# A minibinder for a Penicillium velvet domain

A tryptophan in a loop between two strands is the landmark of this site on a velvet domain-containing protein from Penicillium. The starting design, an 80-residue minibinder, reaches it with its tail, pairs a short strand with the target strand next door, and lays its first and third helices across the adjoining surface.

Target sequence: MSSGIATAKLAEEKPRNTSYGPTISIVSGVPSQVWRGEPIAITVKVVFSNSEKIHPDTHFALNISLRDSQDHKYVNGLHGPLTTCLESFMNDIGQSTGVFKSIAIHKVGCFRLRVLLAASSWSQTTVKARADSDVIEVIECKNVVRPTLPLF

Starting binder: MSNKKFVEAQLYFLKADAEKYPERKDDYEKVKKKFKKALKKKDEKLFKEARKYADKVNEKYGTPLDPGETIDTSKYPKFD

Here is the predicted structure of the unmutated complex.
Amino acid sequence: MSSGIATAKLAEEKPRNTSYGPTISIVSGVPSQVWRGEPIAITVKVVFSNSEKIHPDTHFALNISLRDSQDHKYVNGLHGPLTTCLESFMNDIGQSTGVFKSIAIHKVGCFRLRVLLAASSWSQTTVKARADSDVIEVIECKNVVRPTLPLF
Amino acid sequence: MSNKKFVEAQLYFLKADAEKYPERKDDYEKVKKKFKKALKKKDEKLFKEARKYADKVNEKYGTPLDPGETIDTSKYPKFD
Repeated sequence: MSSGIATAKLAEEKPRNTSYGPTISIVSGVPSQVWRGEPIAITVKVVFSNSEKIHPDTHFALNISLRDSQDHKYVNGLHGPLTTCLESFMNDIGQSTGVFKSIAIHKVGCFRLRVLLAASSWSQTTVKARADSDVIEVIECKNVVRPTLPLF
Repeated sequence: MSNKKFVEAQLYFLKADAEKYPERKDDYEKVKKKFKKALKKKDEKLFKEARKYADKVNEKYGTPLDPGETIDTSKYPKFD
């Protein structure tokens, strides 16, 4: 269902809520499987699309949270620096990057990471975009060997 | 990344959280006070302690904010 308008189901099953605002995507660091407490680093790309002019006083922040893999509800257990800012110098095509360094999942199970992009001024904060990762299986096994898995 | 820009990022979600759920106001004010003290004294140890505290507060709560939501934060004073 497209956001804000009840229209016929011509859209995808998971509607994107904005085609006029920035888009975000998680471009690296999401493992398919990780040990509980193992640190990971997540890189997020932000693209400021079309002609929407960003007000000079607008400040952007990224937040990351842990979600149940099936119902997407908040789950306790994500540790580390869960809020970061964007790089201020991204290229001329309206791209910027944010990095969550040394975050870790301290619950065993299957989860997703949710990234929110917020735009703030002195008077308001608006959540402009969301990206959810693929499922991450978090395990307690110390003897698992994965010789070709990228770990970044 | 400058310390001020990092502090603003830490506070964006906590400020909106406190507006939406007033019971979270004490945690927001404590984080803000710790960062203000650390920046005033230009003390890296205090800054690292404030960061650790903010991380704990962020770990304690899921953000109550939904995609597309706008929260009026004009009731809270600007950071300074």

All structures and effects on binding described here are computed, not measured. Each mutant is compared with the parent, meaning the best design up to that point, and every change is in the binder.

## Helix 3 and the loop after it

The first mutant combines E59A and L65F. Binder E59, in helix 3, lies against target H79 and hydrogen-bonds to the backbone of target G80, while L65, in the following loop, rests on target V127. The pair is predicted to be very harmful. A59 keeps only a backbone bond to target Y74, and F65 still meets V127. Losing the glutamate's hold on the target loop is a plausible cause, though the bulkier phenylalanine may contribute.

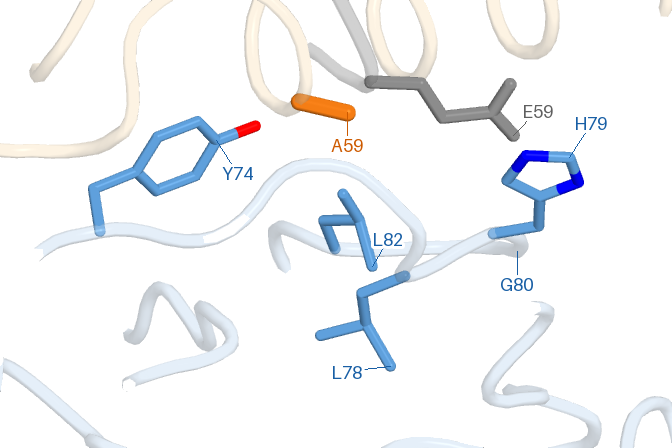
E59A beside target Y74, H79 and G80, with the old side chain in gray, the new one in orange and target residues in blue. These views use one predicted model apiece and draw its polar contacts as dashes; the description keeps to bonds found in a majority of the models.

T63S and D66E alter loop residues that make only glancing contact, T63 with target N63, R67 and L116, and D66 with target V127. This mutant ranks higher and becomes the parent. Both positions still only graze the target, but binder F6 now meets target T84, and binder K15 and T73 bond to the backbone of target W122. Removing a methyl group may let the binder settle differently, although neither change is tested alone.

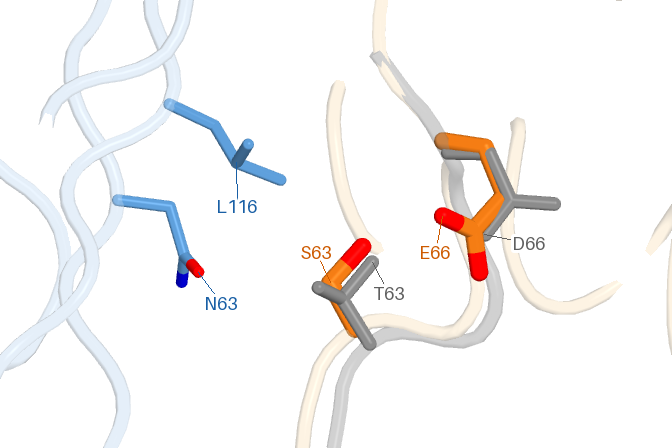
T63S and D66E, with target N63 and L116.

## The helices against target L82 to C85

Q10N shortens a helix 1 residue that leans on target T83. It is predicted to be harmless but no improvement, so the parent stays. N10 still reaches T83, suggesting that either amide can serve here.

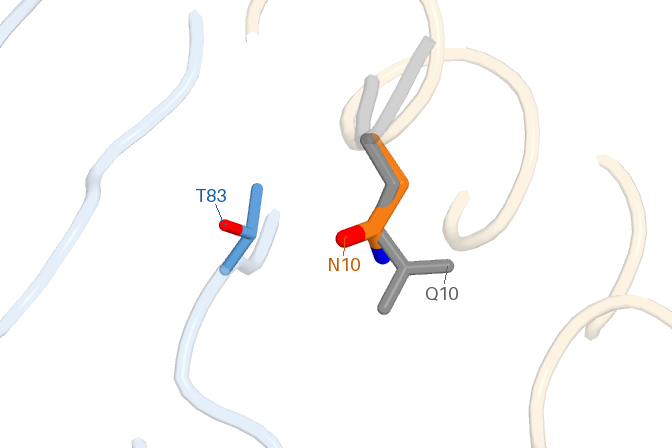
Q10N next to target T83.

N58I replaces a helix 3 asparagine that touches target L82 and hydrogen-bonds to target T83. The mutant is predicted to bind more weakly. I58 contacts both residues without the hydrogen bond, and binder G62 loses its backbone bond to target Y74. A larger, wholly nonpolar side chain may nudge the end of the helix out of place.

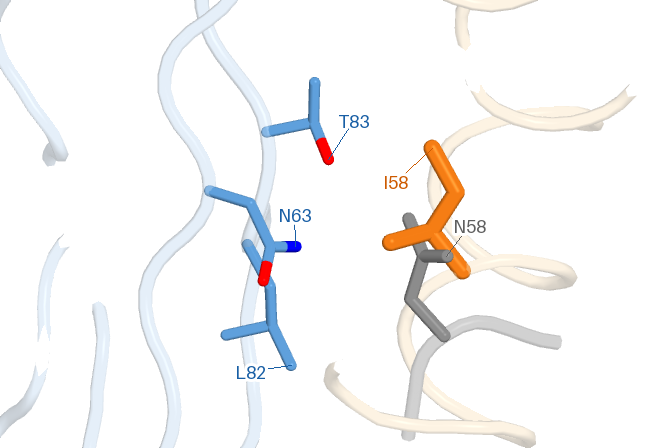
N58I with target N63, L82 and T83.

## The paired strand and its flanking contacts

K5Q comes with E69D. K5, in helix 1, touches target C85, and E69, in the binder's strand, pairs through its backbone with target V127. Together the changes are expected to reduce affinity sharply. D69 keeps the pairing, but Q5 has no lasting contact, and binder F6, K15 and N58 lose their links to target T84, W122 and T83. Aspartate is generally a poor strand former, which could matter as much as the loss at position 5.

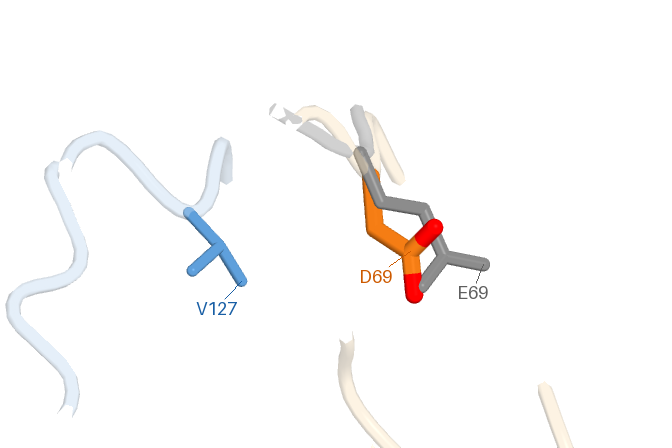
E69D opposite target V127.

G68K and T73Y sit at opposite ends of the pairing. Binder G68 bonds backbone to backbone with target V127, and T73 hydrogen-bonds to the backbone of target W122, S123 and Q124. The result is a far poorer predicted binder. Neither new residue holds a steady contact, and binder K15 lets go of W122. Large side chains at both ends probably prevent the strands from lining up.

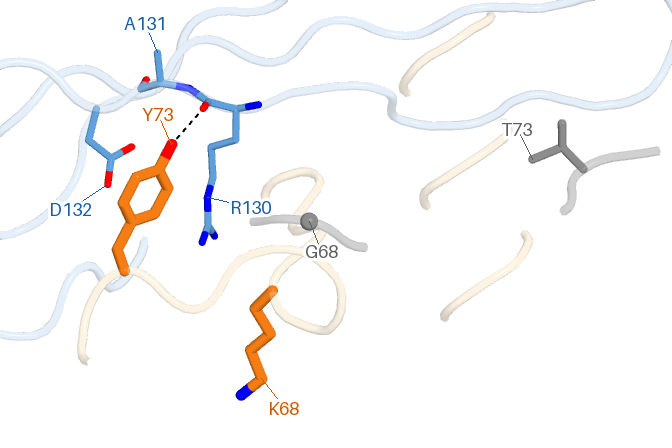
T73Y and G68K, with the old binder laid onto the new pose and target R130, A131 and D132 drawn.

The next mutant carries Y12R and E59H. In helix 1, Y12 lies against target H59 and S120, while binder E59 holds target H79 and the G80 backbone. It ranks much lower. R12 leaves the target histidine and bonds to the backbone of target S121. The binder's new histidine touches target H79 and L82 but makes no bond to G80. The lost aromatic contact and the lost carboxylate are both likely costs.

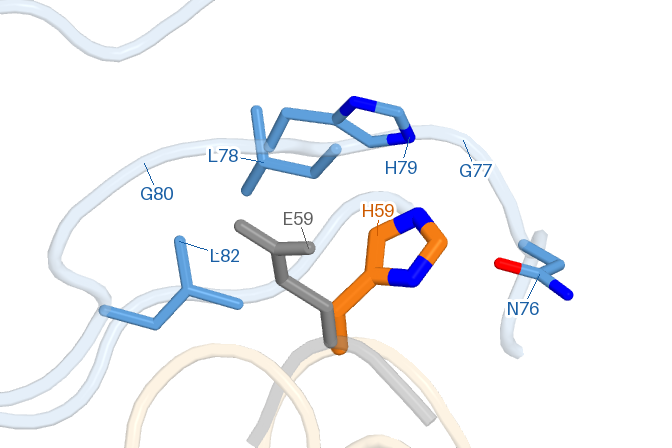
E59H among target residues including H79, G80 and L82.

T73E, on its own, replaces the threonine that bonds to the target backbone from W122 to Q124. It is predicted to be harmful. E73 keeps the backbone pairing with target S123 and gains a bond to target T125, but the other bonds to the loop give way to simple contact. A short hydroxyl side chain seems to suit this turn, since it can donate a hydrogen bond where a carboxylate cannot.

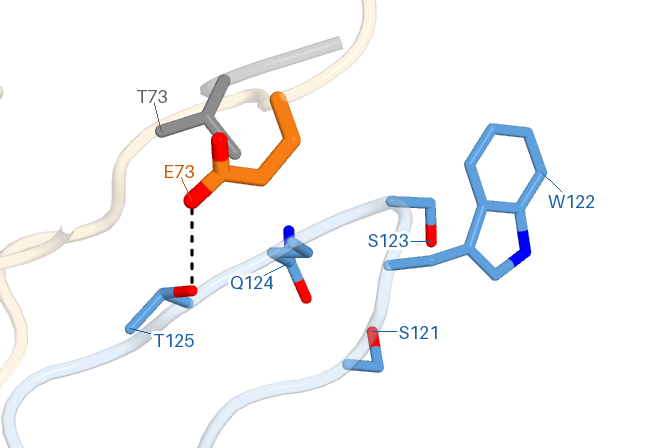
T73E against the target stretch from S121 to T125.

## The central surface around target N63

N58T returns to the asparagine that touches target L82 and bonds to target T83. This mutant is predicted to bind more tightly and is adopted as the parent. T58 keeps the L82 contact without the T83 bond, so that bond appears dispensable. Isoleucine is also branched yet ranked lower, which points to threonine's smaller size or its hydroxyl, though the contacts do not explain the gain.

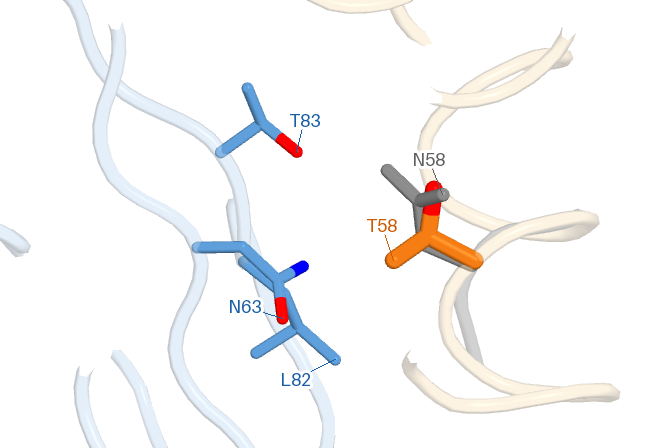
N58T with target N63, L82 and T83.

F13Q is paired with D55S. F13, in helix 1, covers target A61, L62, N63, T83 and A118, and D55, in helix 3, rests against target P81. The predicted harm is large. Q13 retains only T83, and S55 merely brushes target G80 and P81. The alanines leave a shallow nonpolar patch that a flat ring can cover and a flexible amide cannot, so F13Q is the likelier cause, though it is not isolated.

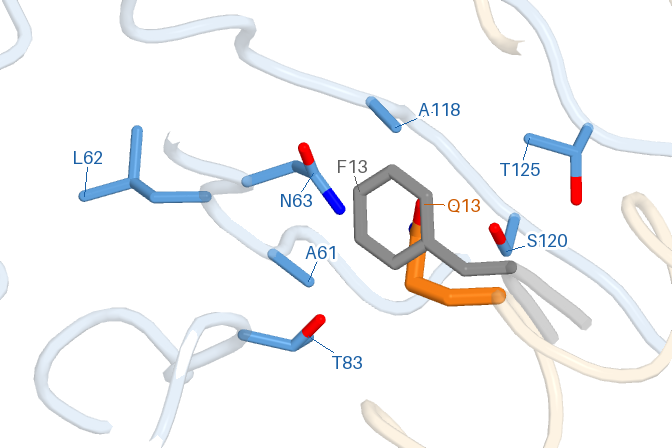
F13Q over target residues including A61, L62, N63, T83 and A118.

S63H changes the loop serine that grazes target N63, R67 and L116. This single change is expected to reduce affinity greatly. The histidine finds no stable partner on the target. There is probably too little room for a ring here, so even a position with faint contacts can be tightly constrained.

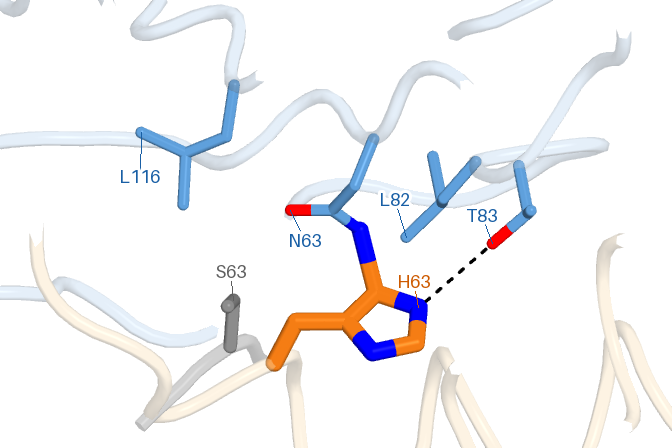
S63H near target N63, L82, T83 and L116.

D55V and S63W replace the aspartate on target P81 and the same serine near target N63 and L116. The mutant ranks far below the parent, and no reliable binding mode emerges. There are thus no new contacts to interpret, but trouble with tryptophan would agree with the histidine result. The valine's share is unknown.

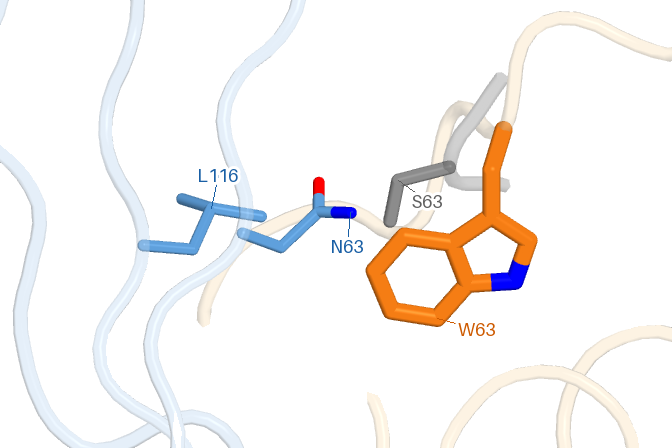
S63W with target N63 and L116.

## Around target V127 and the tryptophan loop

K5M and L65Y change a lysine that now only skims target C85 and the leucine on target V127. The pair is predicted to bind much more weakly. M5 is as peripheral as the lysine, while Y65 reaches target L116 as well as V127. Binder E59 trades its hold on target H79 and G80 for G77 and L82. As may have happened with phenylalanine, a ring at 65 could be displacing helix 3.

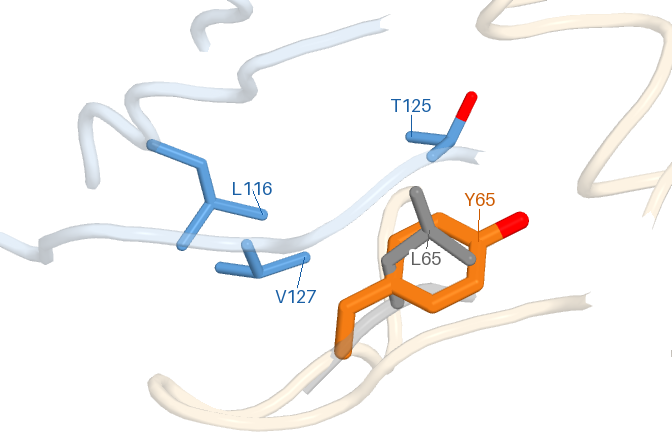
L65Y with target L116, T125 and V127.

Q10Y and E69N alter the glutamine on target T83 and the strand residue paired with target V127. This is a much poorer predicted binder, and its position on the target is uncertain. Tyrosine may crowd T83, and asparagine, like aspartate, tends to disfavor strands, but the two effects cannot be separated.

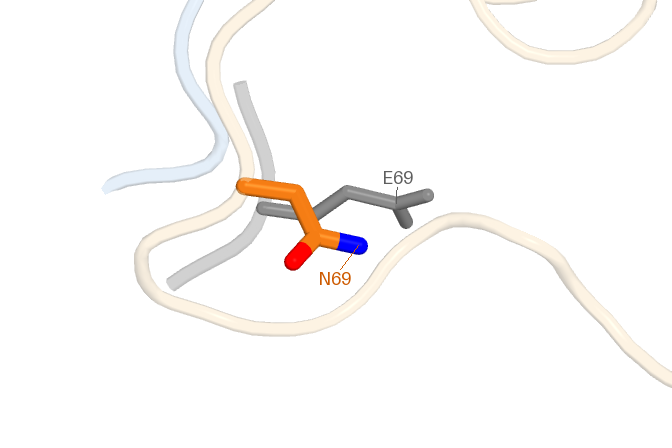
E69N, with no target residue close enough to be drawn.

Y12K and T73Y act on either side of the tryptophan loop. Y12 now hydrogen-bonds to target H59 and touches target S120 and S121, while T73 bonds to the backbone of target W122 to Q124. The mutant falls far down the ranking, with no dependable placement on the target. Removing both holds on this loop may be too much, consistent with the earlier changes at each position.

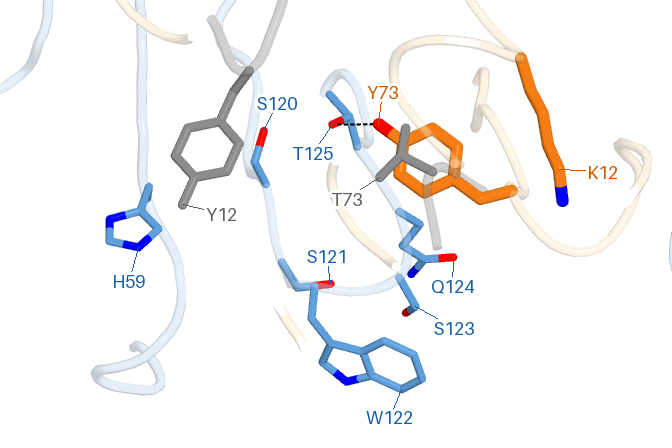
T73Y and Y12K, with target H59 and the stretch from S120 to T125.

G68L adds a side chain to the glycine that pairs with target V127. It is predicted to be very harmful. L68 keeps the backbone bond, but binder E59 loses its bond to target G80. The local contacts explain little. Glycine may allow a backbone shape or a close approach that neither leucine nor lysine accommodates.

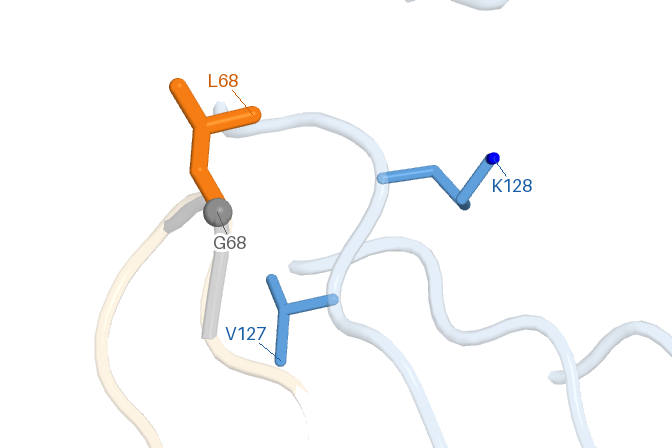
G68L beside target V127 and K128.

## The edges of the site

K5N accompanies E59L. Binder K5 skims target C85, and E59 touches target H79 and bonds to the backbone of target Y74 and G80. A steep drop in affinity is expected. N5 remains marginal, while L59 keeps the Y74 bond and meets target L82 but abandons H79 and G80. Alanine, histidine and leucine all lose the G80 bond, which implicates the glutamate, although each comes with a second change.

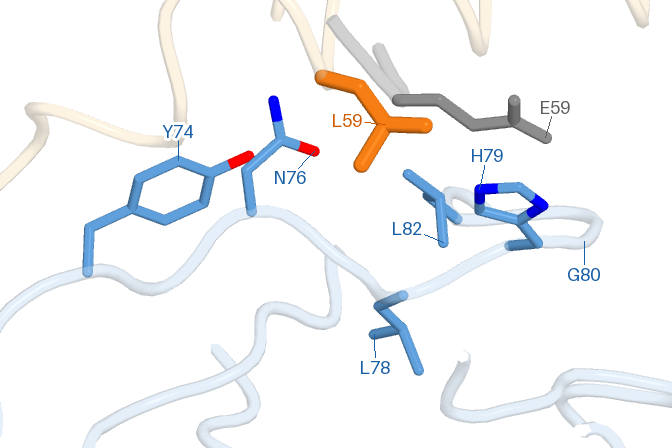
E59L with target residues including Y74, H79, G80 and L82.

P67A and D80N change the loop proline that rests on target R130 and the binder's last residue, which has no consistent target contact. The combination is predicted to be helpful and is carried forward. A67 only brushes target V127 and R130, and N80 stays unengaged, but binder E59 adds a contact with target L82. A more flexible approach to the strand or the removal of a negative charge might help, but the contacts do not settle it.

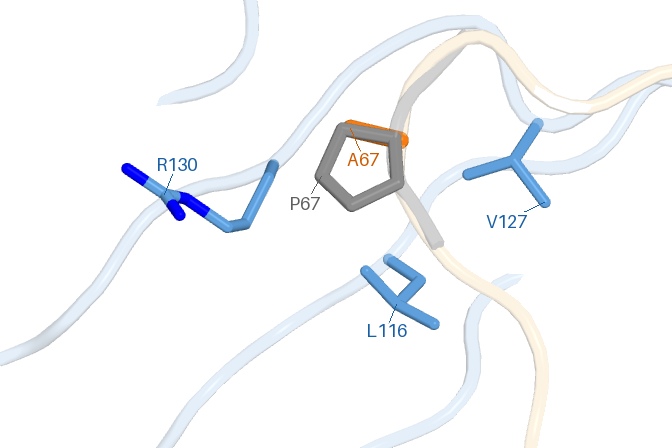
P67A with target L116, V127 and R130.

Y12R and T58A replace the tyrosine on target H59, S120 and S121 and the threonine on target L82. The mutant is predicted to bind far more weakly. R12 still bonds to H59 and touches S120 but loses S121, and A58 still touches L82. Binder E59 loses L82, and T73 loses its bond to target W122. Arginine may be a poor substitute for the ring's broad surface, and alanine may fill too little space.

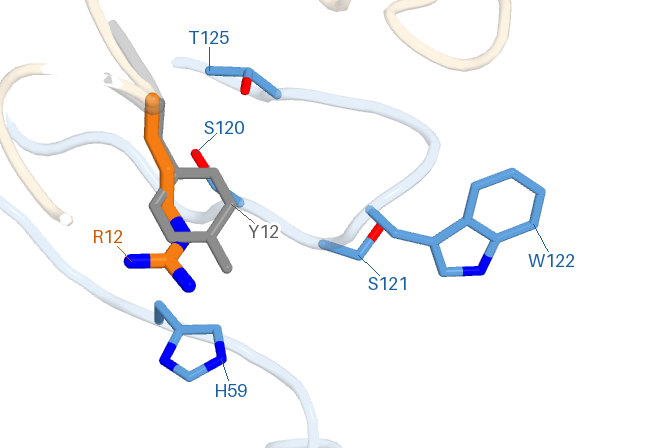
Y12R with target H59, S120, S121, W122 and T125.

## The whole interface

The best design carries N58T, T63S, D66E, P67A and D80N. It ranks far higher than the start and has a confidently predicted interface.

Final binder: MSNKKFVEAQLYFLKADAEKYPERKDDYEKVKKKFKKALKKKDEKLFKEARKYADKVTEKYGSPLEAGETIDTSKYPKFN

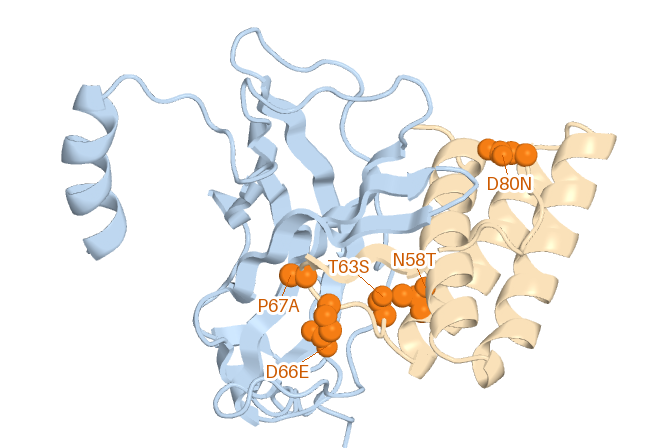
The final complex, with the target in pale blue, the binder in pale orange and the side chains that differ from the start as orange spheres.

The predictions favor a binder whose strand, G68 to I71, pairs with target T125 and V127, with glycine kept at 68 and a short hydroxyl side chain at 73 to engage the tryptophan loop. At the binder's helix contacts, they favor threonine at 58 against target L82, and either glutamine or asparagine at 10 against target T83.

Less directly, since the evidence comes from paired changes, they favor keeping F13 over target A61 and A118, Y12 against target H59 and S120, and E59 at target H79 and G80. The same caution applies to keeping L65 on target V127 and E69 in the strand.

Position 63 is best kept small. The things to avoid are rings at 63, 65 or 73, long side chains at 68, glutamate at 73, isoleucine at 58 and positive charges in place of Y12. Overall, the predictions reward modest side chains around the established contacts and tend to penalize added bulk.